Biochemist: The target is the AMP-binding enzyme C-terminal domain-containing protein from bacteria.

Target sequence: MGDVAYRDPEGFYYICDRSVDMVISGGVNIYPAEIEAVLHEHPAVADAAVVGVPDDEWGESVKAVIQLRTGAMATSEELIQFCADRLAGYKKPRSIDFVEELPRDAAGKLLKRAIREPYWAGAGRLI

Starting nanobody, numbered sequentially along the chain: EVQLVESGGGLVQAGGSLRLSCVASGITISNNALAWYRQPPGNERDWVATIHGSYIAYADSVKGRFTVSRDNAKNTLYLQMNSLEPEDTATYYCWDYNNEIWGQGTLVTVSS

Computed backbone of the complex, before any changes:
Amino acid sequence: MGDVAYRDPEGFYYICDRSVDMVISGGVNIYPAEIEAVLHEHPAVADAAVVGVPDDEWGESVKAVIQLRTGAMATSEELIQFCADRLAGYKKPRSIDFVEELPRDAAGKLLKRAIREPYWAGAGRLI
Amino acid sequence: EVQLVESGGGLVQAGGSLRLSCVASGITISNNALAWYRQPPGNERDWVATIHGSYIAYADSVKGRFTVSRDNAKNTLYLQMNSLEPEDTATYYCWDYNNEIWGQGTLVTVSS
């Protein structure tokens, strides 16, 4: 099932956005906001989104999707190491993609479904 | 009220081309994340392409053959489909991530 509604201890139902935002890698829960906060501290990073992607070994793995600041340069390896120096090792991204712009709504919230969709195509859908 | 209306589907020979349109009302398409999905007969909906600002992504099965684009003046999302294959046969839907609204779909049939 893994479906989208569950009841918290206070009796509220939660919608699918919450389950989509959490990454489960090798059976361990990883919360993207922590990793995003670290990445935003890197001087080359203008914006960052962290999502889970399919992984044959771990079920899913952590991927960071990065918008670099204009004129800035950073490699995937540099950004992964930056995270490894500041986070428990299992939380670091295993891969990084670079984009010119991340999709956000008018309130500034990341549209994580739009970001995740390309990576999960053909692997089953969480919609 | 938000509506998405697809058109441009039809019967086409393998190797042919079609351009699908999705006319939006109640939103300004340049502000939203939009996608094309398709549902082959007897199967679930599959993601095809997404566009938001300069962010564009395609499913591997359509890369190089399909192009998503917008006409902001007409508030219309397009899907240009070239080199069509029988496996592209499906009902094609547009999707608005911001409002979580589907269009009604337009049927594309590719004959061998």

Structural biologist: All structures and outcomes here are predicted by computation, not measured in a laboratory.

Biochemist: What does p.Tyr97Phe do in the nanobody's CDR3?

Structural biologist: Tyr97 rests against target Arg113 and Ala114. The modelled interface deteriorates, and no reliable binding pose emerges. The hydroxyl may matter in this setting, though the contacts don't show why. The starting design remains our template.

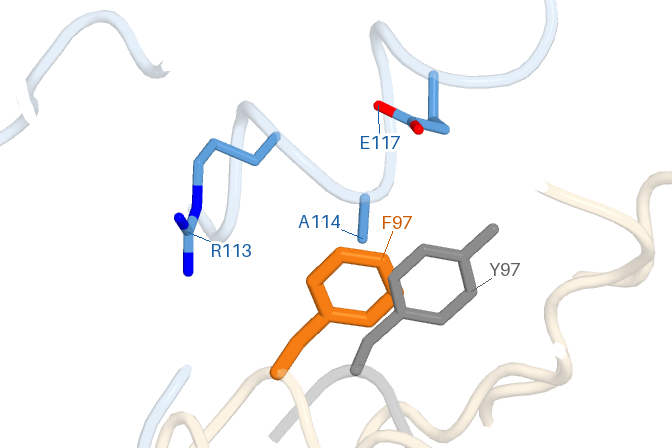
p.Tyr97Phe near target Arg113, Ala114 and Glu117, with the old side chain gray, the new one orange and target residues blue. Only one of the repeated predictions is pictured each time, with dashes for its possible hydrogen bonds; only those that persist from model to model count as bonds in the text.

Biochemist: And p.Thr50Glu/p.Tyr55Asn, in CDR2?

Structural biologist: Thr50 grazes target Ala114, and Tyr55 lies against target Val99. Together the edits make the modelled interface deteriorate. The pose is uncertain, and neither edit can be singled out.

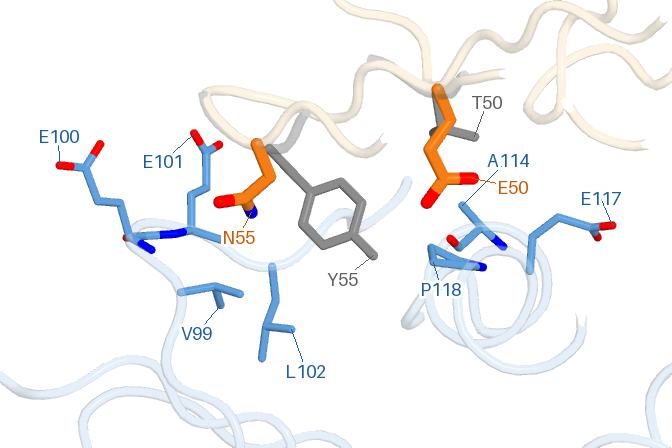
p.Thr50Glu/p.Tyr55Asn laid onto the template's pose, near target Val99, Glu100 and Ala114.

Biochemist: What about p.Ser54Trp/p.Tyr55His?

Structural biologist: Ser54 only brushes target Glu100, while Tyr55 covers target Val99. The modelled interface deteriorates sharply, leaving no trustworthy pose. Tryptophan might crowd the loop, but the histidine could equally be responsible.

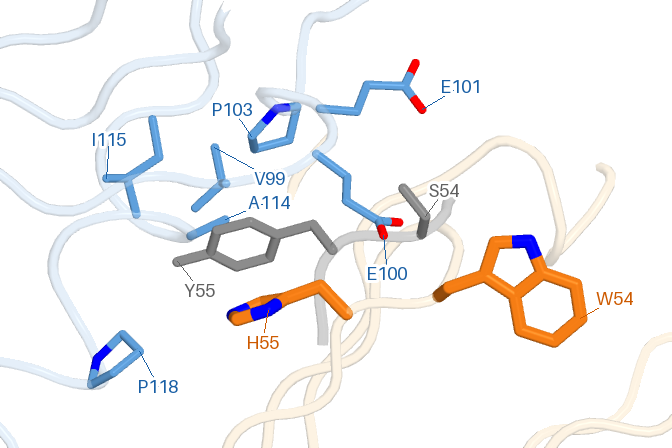
p.Ser54Trp/p.Tyr55His near target Val99, Glu100 and Glu101.

Biochemist: How does p.Ala57Leu/p.Tyr97Arg fare?

Structural biologist: Ala57, in CDR2, touches target Pro118, and Tyr97 meets target Arg113 and Ala114. Here the modelled interface deteriorates, and the nanobody cannot be placed with confidence. Arginine might repel target Arg113, although the leucine's part is unresolved.

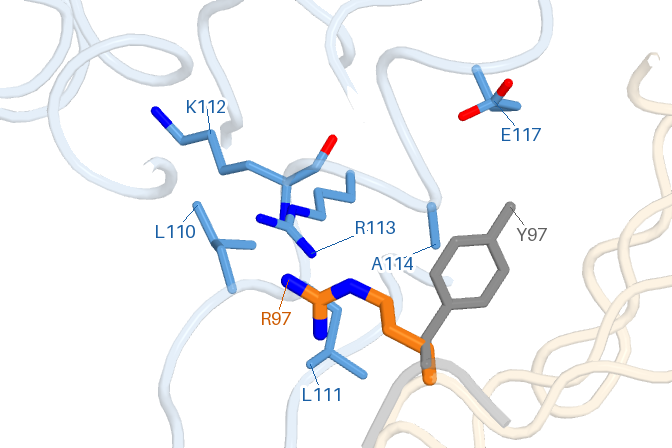
p.Tyr97Arg laid onto the template's pose, near target Arg113, Ala114 and Glu117.

Biochemist: What happens with p.Trp95Phe?

Structural biologist: Trp95, in CDR3, has no consistent contact with the target. The modelled interface improves, so this becomes the template. Phe95 settles against target Arg113, although nanobody Glu100 loses its salt bridge to that arginine. The smaller ring probably fits better beside the long side chain.

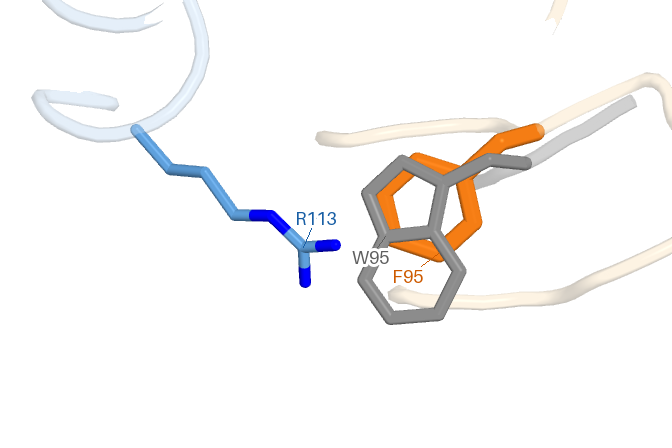
p.Trp95Phe beside target Arg113.

Biochemist: Nearby in CDR3, what does p.Asn98Thr do?

Structural biologist: Asn98 lightly touches target Arg104, Asp105 and Leu111. With threonine, the modelled interface deteriorates, and the template stands. Thr98 leans on target Asp105, and nanobody His52 gains contact with target Glu101. These gains don't explain the decline.

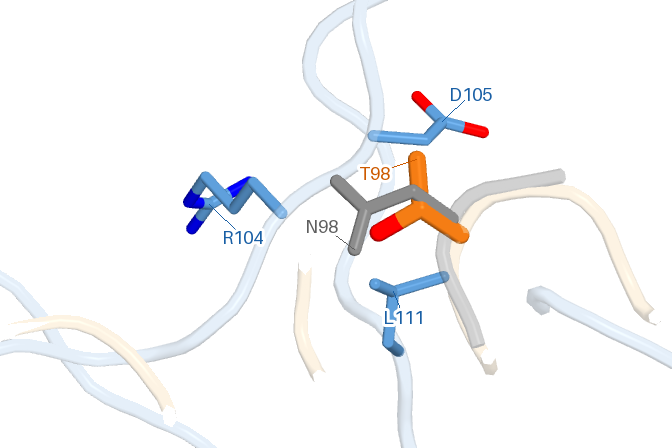
p.Asn98Thr near target Arg104, Asp105 and Leu111.

Biochemist: And p.Ala33Tyr, in CDR1?

Structural biologist: Ala33 just reaches target Pro103, Leu111 and Ala114. The modelled interface deteriorates severely, and no dependable pose remains. With three target residues already so close, there is probably no room for a ring.

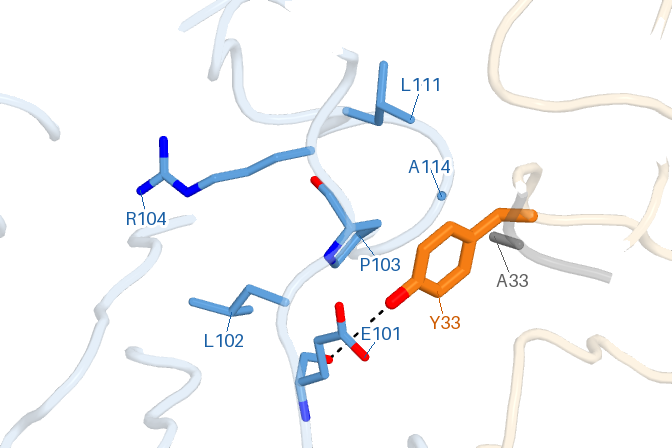
p.Ala33Tyr near target Pro103, Leu111 and Ala114.

Biochemist: What comes of p.Tyr97Leu?

Structural biologist: Tyr97 still sits on target Arg113 and Ala114. This step makes the modelled interface deteriorate greatly, with the pose left in doubt. A branched side chain may be a poor substitute for a flat aromatic face.

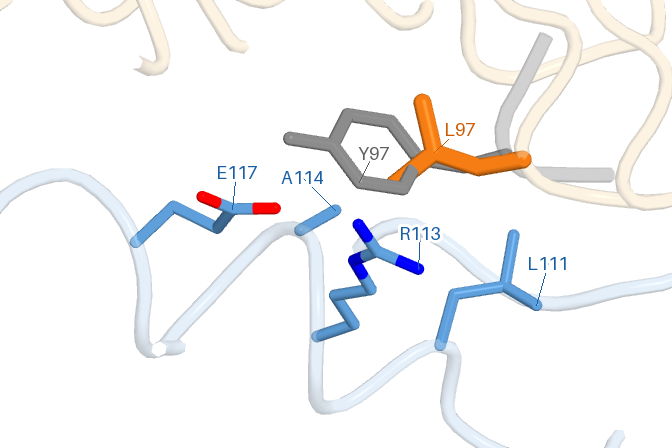
p.Tyr97Leu near target Leu111, Arg113 and Ala114.

Biochemist: How about p.Phe95His?

Structural biologist: Phe95 lies against target Arg113. The modelled interface is essentially unchanged, so the template keeps phenylalanine. The pose shifts, His95 hydrogen-bonds to that arginine, and nanobody Asn98 bonds to the backbone of target Arg104. The polar contacts seem to compensate for the lost packing without surpassing it.

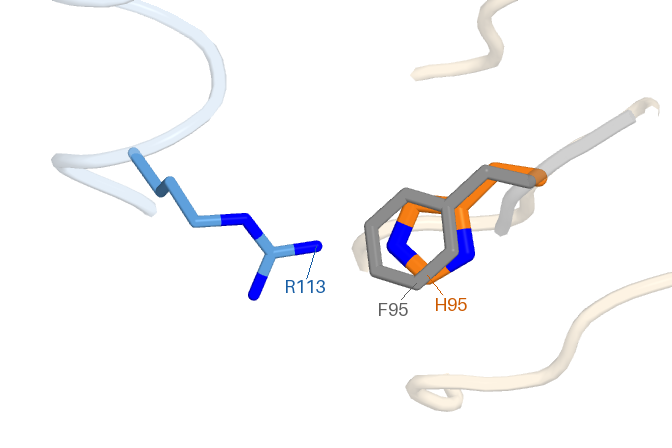
p.Phe95His beside target Arg113.

Biochemist: What does p.His52Trp/p.Ala57Ile do in CDR2?

Structural biologist: His52 contacts target Pro103, and Ala57 now only skims target Pro118. The modelled interface improves greatly, and both edits enter the template. In a shifted pose, Trp52 hydrogen-bonds to the backbone of target Glu101 and nestles against that residue, Pro103, Ala114 and Ile115. Ile57 presses on target Pro118. The larger side chains probably fill nonpolar space, but we can't divide the credit between them.

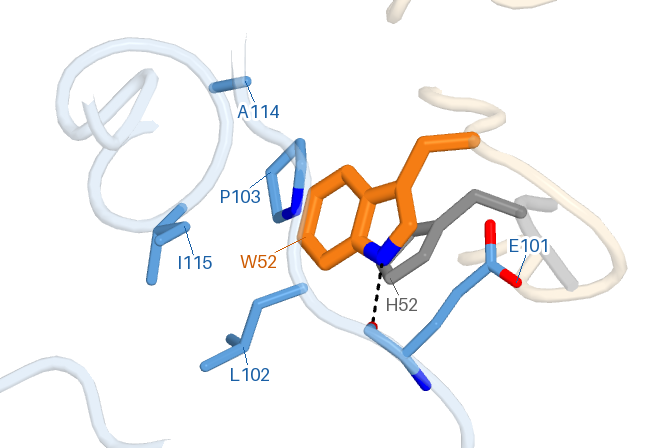
p.His52Trp among target Glu101, Leu102, Pro103, Ala114 and Ile115.

Biochemist: And p.Thr28Asp?

Structural biologist: Thr28, in CDR1, makes no lasting target contact. The modelled interface holds steady, and the edit is not kept. Asp28 makes none either, so its charge is presumably too distant to matter.

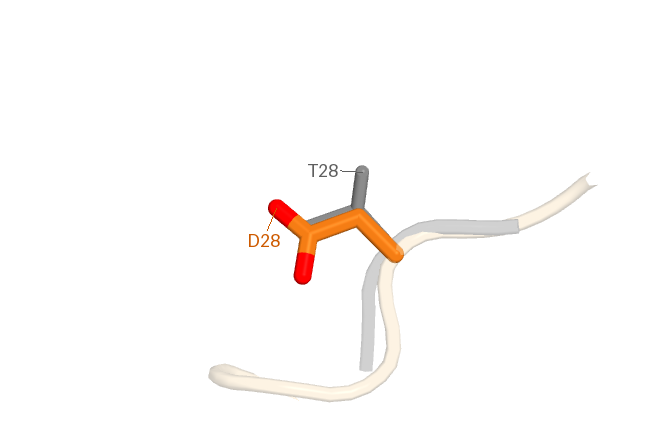
p.Thr28Asp, with no target residue close enough to be drawn.

Biochemist: What follows from p.Tyr55Glu?

Structural biologist: Tyr55 rests on target Val99. With glutamate, the modelled interface improves, giving a new template. Glu55 keeps the valine contact and adds a hydrogen bond to the backbone of target Glu100. Its methylenes likely supply the packing while its carboxylate reaches the main chain, despite the acidic neighbours.

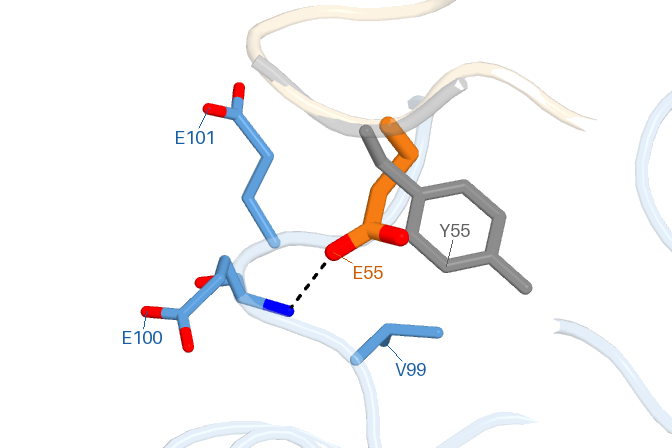
p.Tyr55Glu near target Val99, Glu100 and Glu101.

Biochemist: What is the effect of p.Phe95Gly?

Structural biologist: Phe95 is still against target Arg113. The modelled interface deteriorates steeply, so phenylalanine stays. Gly95 has no stable target contact, and nanobody Trp52 loses a contact the template makes with target Leu126, although nanobody Gly53 gains a backbone hydrogen bond to target Glu101. Removing the ring probably leaves a gap, and glycine may loosen the base of CDR3.

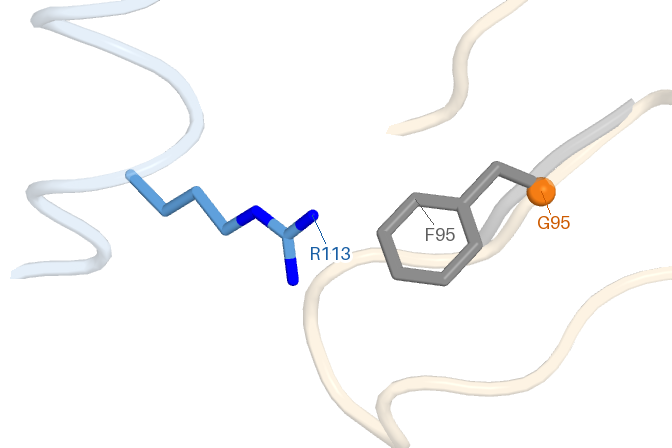
p.Phe95Gly beside target Arg113.

Biochemist: What about p.Gly53Asn, in CDR2?

Structural biologist: Gly53 makes glancing contact with target Glu101. The modelled interface stays about level, and the template is retained. Asn53 touches and hydrogen-bonds to that glutamate, but nanobody Trp52 stops packing against it. One contact seems to replace another.

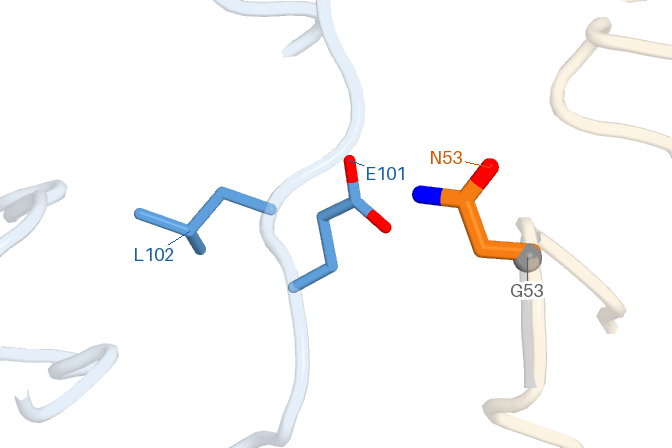
p.Gly53Asn near target Glu101 and Leu102.

Biochemist: And p.Gly53Tyr?

Structural biologist: From the same faint contact with target Glu101, the modelled interface again changes little, so glycine stays. Tyr53 lies over target Glu101 and Pro103 and hydrogen-bonds to the backbone of target Arg104. Nanobody Trp52 again gives up its packing on the glutamate, suggesting that the two positions compete for it.

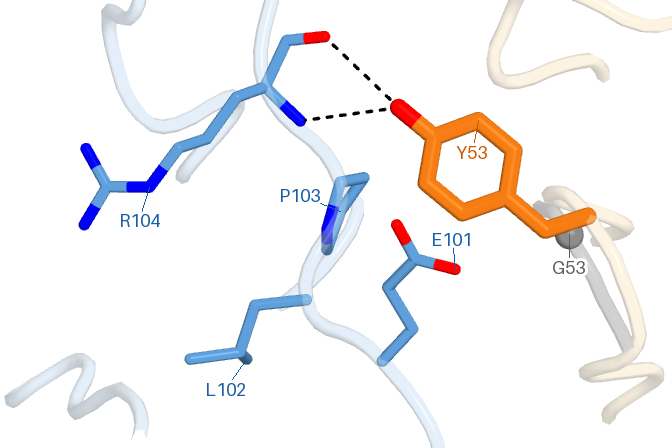
p.Gly53Tyr near target Glu101, Pro103 and Arg104.

Biochemist: How does p.Trp52Met/p.Ser54Pro turn out?

Structural biologist: Trp52 touches target Glu101, Leu102, Pro103, Ala114, Ile115 and Leu126, and bonds to the Glu101 backbone. Ser54 bonds to the same glutamate through its own backbone. The modelled interface deteriorates heavily, and the pair is dropped. Met52 retains only target Pro103, Pro54 meets target Glu100, and nanobody Ile57 loses target Leu126. Methionine lacks the indole's breadth and proline has no backbone NH to donate, so either could contribute.

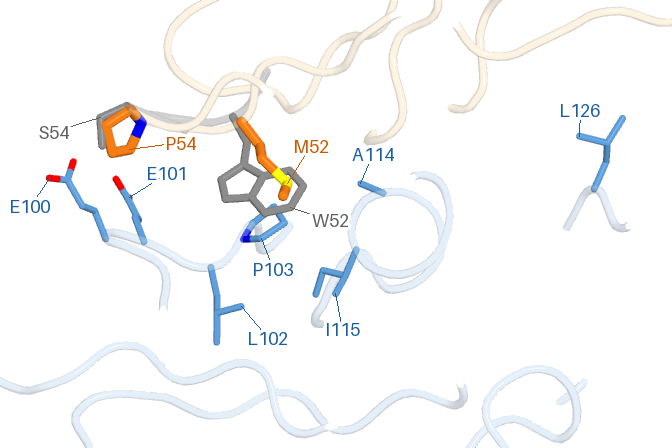
p.Trp52Met/p.Ser54Pro near target Glu100, Glu101, Pro103, Ile115 and Leu126.

Biochemist: What does p.Tyr97Phe do on this template?

Structural biologist: Tyr97 contacts target Arg113 and Ala114 as before. This time the modelled interface is much the same, and tyrosine is retained. Phe97 preserves both contacts, although nanobody Trp52 and Ile57 lose target Leu126. Perhaps the extra contacts gained since the start make the hydroxyl dispensable.

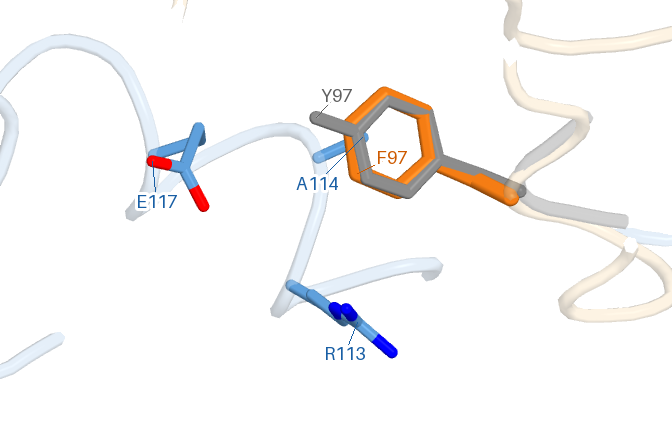
p.Tyr97Phe near target Arg113, Ala114 and Glu117, with the old nanobody laid onto the new pose.

Biochemist: And p.Glu55Phe/p.Asn98Lys?

Structural biologist: Glu55 touches target Val99 and bonds to the backbone of target Glu100, while Asn98 rests on target Leu111. The modelled interface deteriorates markedly, so neither edit is kept. Phe55 holds the valine but loses the bond, and Lys98 lies against target Asp105 and Leu111 without a salt bridge. Nanobody Gly53 gains a backbone bond to target Glu101, while nanobody Trp52 loses target Leu126. The missing bond at 55 may matter, but so may the lysine.

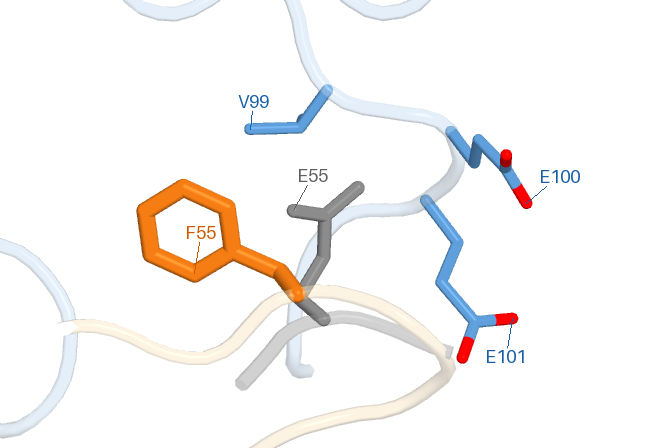
p.Glu55Phe near target Val99, Glu100 and Glu101.

Biochemist: Which design comes out best overall?

Structural biologist: The template carrying p.His52Trp/p.Tyr55Glu/p.Ala57Ile/p.Trp95Phe. Its modelled interface improves greatly on the start and is predicted with confidence.

Its sequence is: EVQLVESGGGLVQAGGSLRLSCVASGITISNNALAWYRQPPGNERDWVATIWGSEIIYADSVKGRFTVSRDNAKNTLYLQMNSLEPEDTATYYCFDYNNEIWGQGTLVTVSS

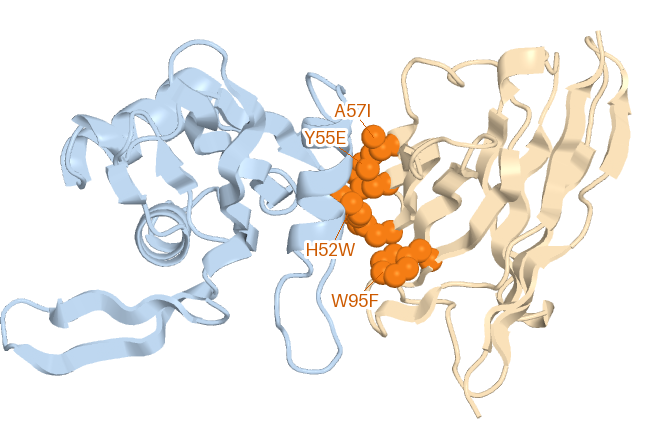
The final complex, with the target pale blue, the nanobody pale orange and side chains that differ from the start as orange spheres.

Biochemist: So what does this target want from a binder?

Structural biologist: In CDR2, the predictions favor Trp52 spanning target Glu101 to Pro103, Ala114, Ile115 and Leu126, together with hydrophobic Ile57 on target Pro118 and Leu126. They favor Glu55, which combines packing on target Val99 with a bond to the target's backbone, while nanobody Ser54 offers its own backbone to target Glu101.

In CDR3, they favor rings against target Arg113: phenylalanine or histidine at 95, and tyrosine at 97, where phenylalanine is tolerated only in the later template. Nanobody Asn98 covers target Leu111. Framework Tyr37 hydrogen-bonds to target Glu117, and framework Trp47 lies across target Glu117, Pro118 and Ala121, though neither nanobody residue is varied.

The predictions disfavor a bulky ring at nanobody position 33, glycine or tryptophan at 95, leucine at 97, threonine at 98, and replacing Trp52 and Ser54 together with methionine and proline. Extra contacts from position 53 bring no predicted gain, apparently because they displace one that Trp52 already makes.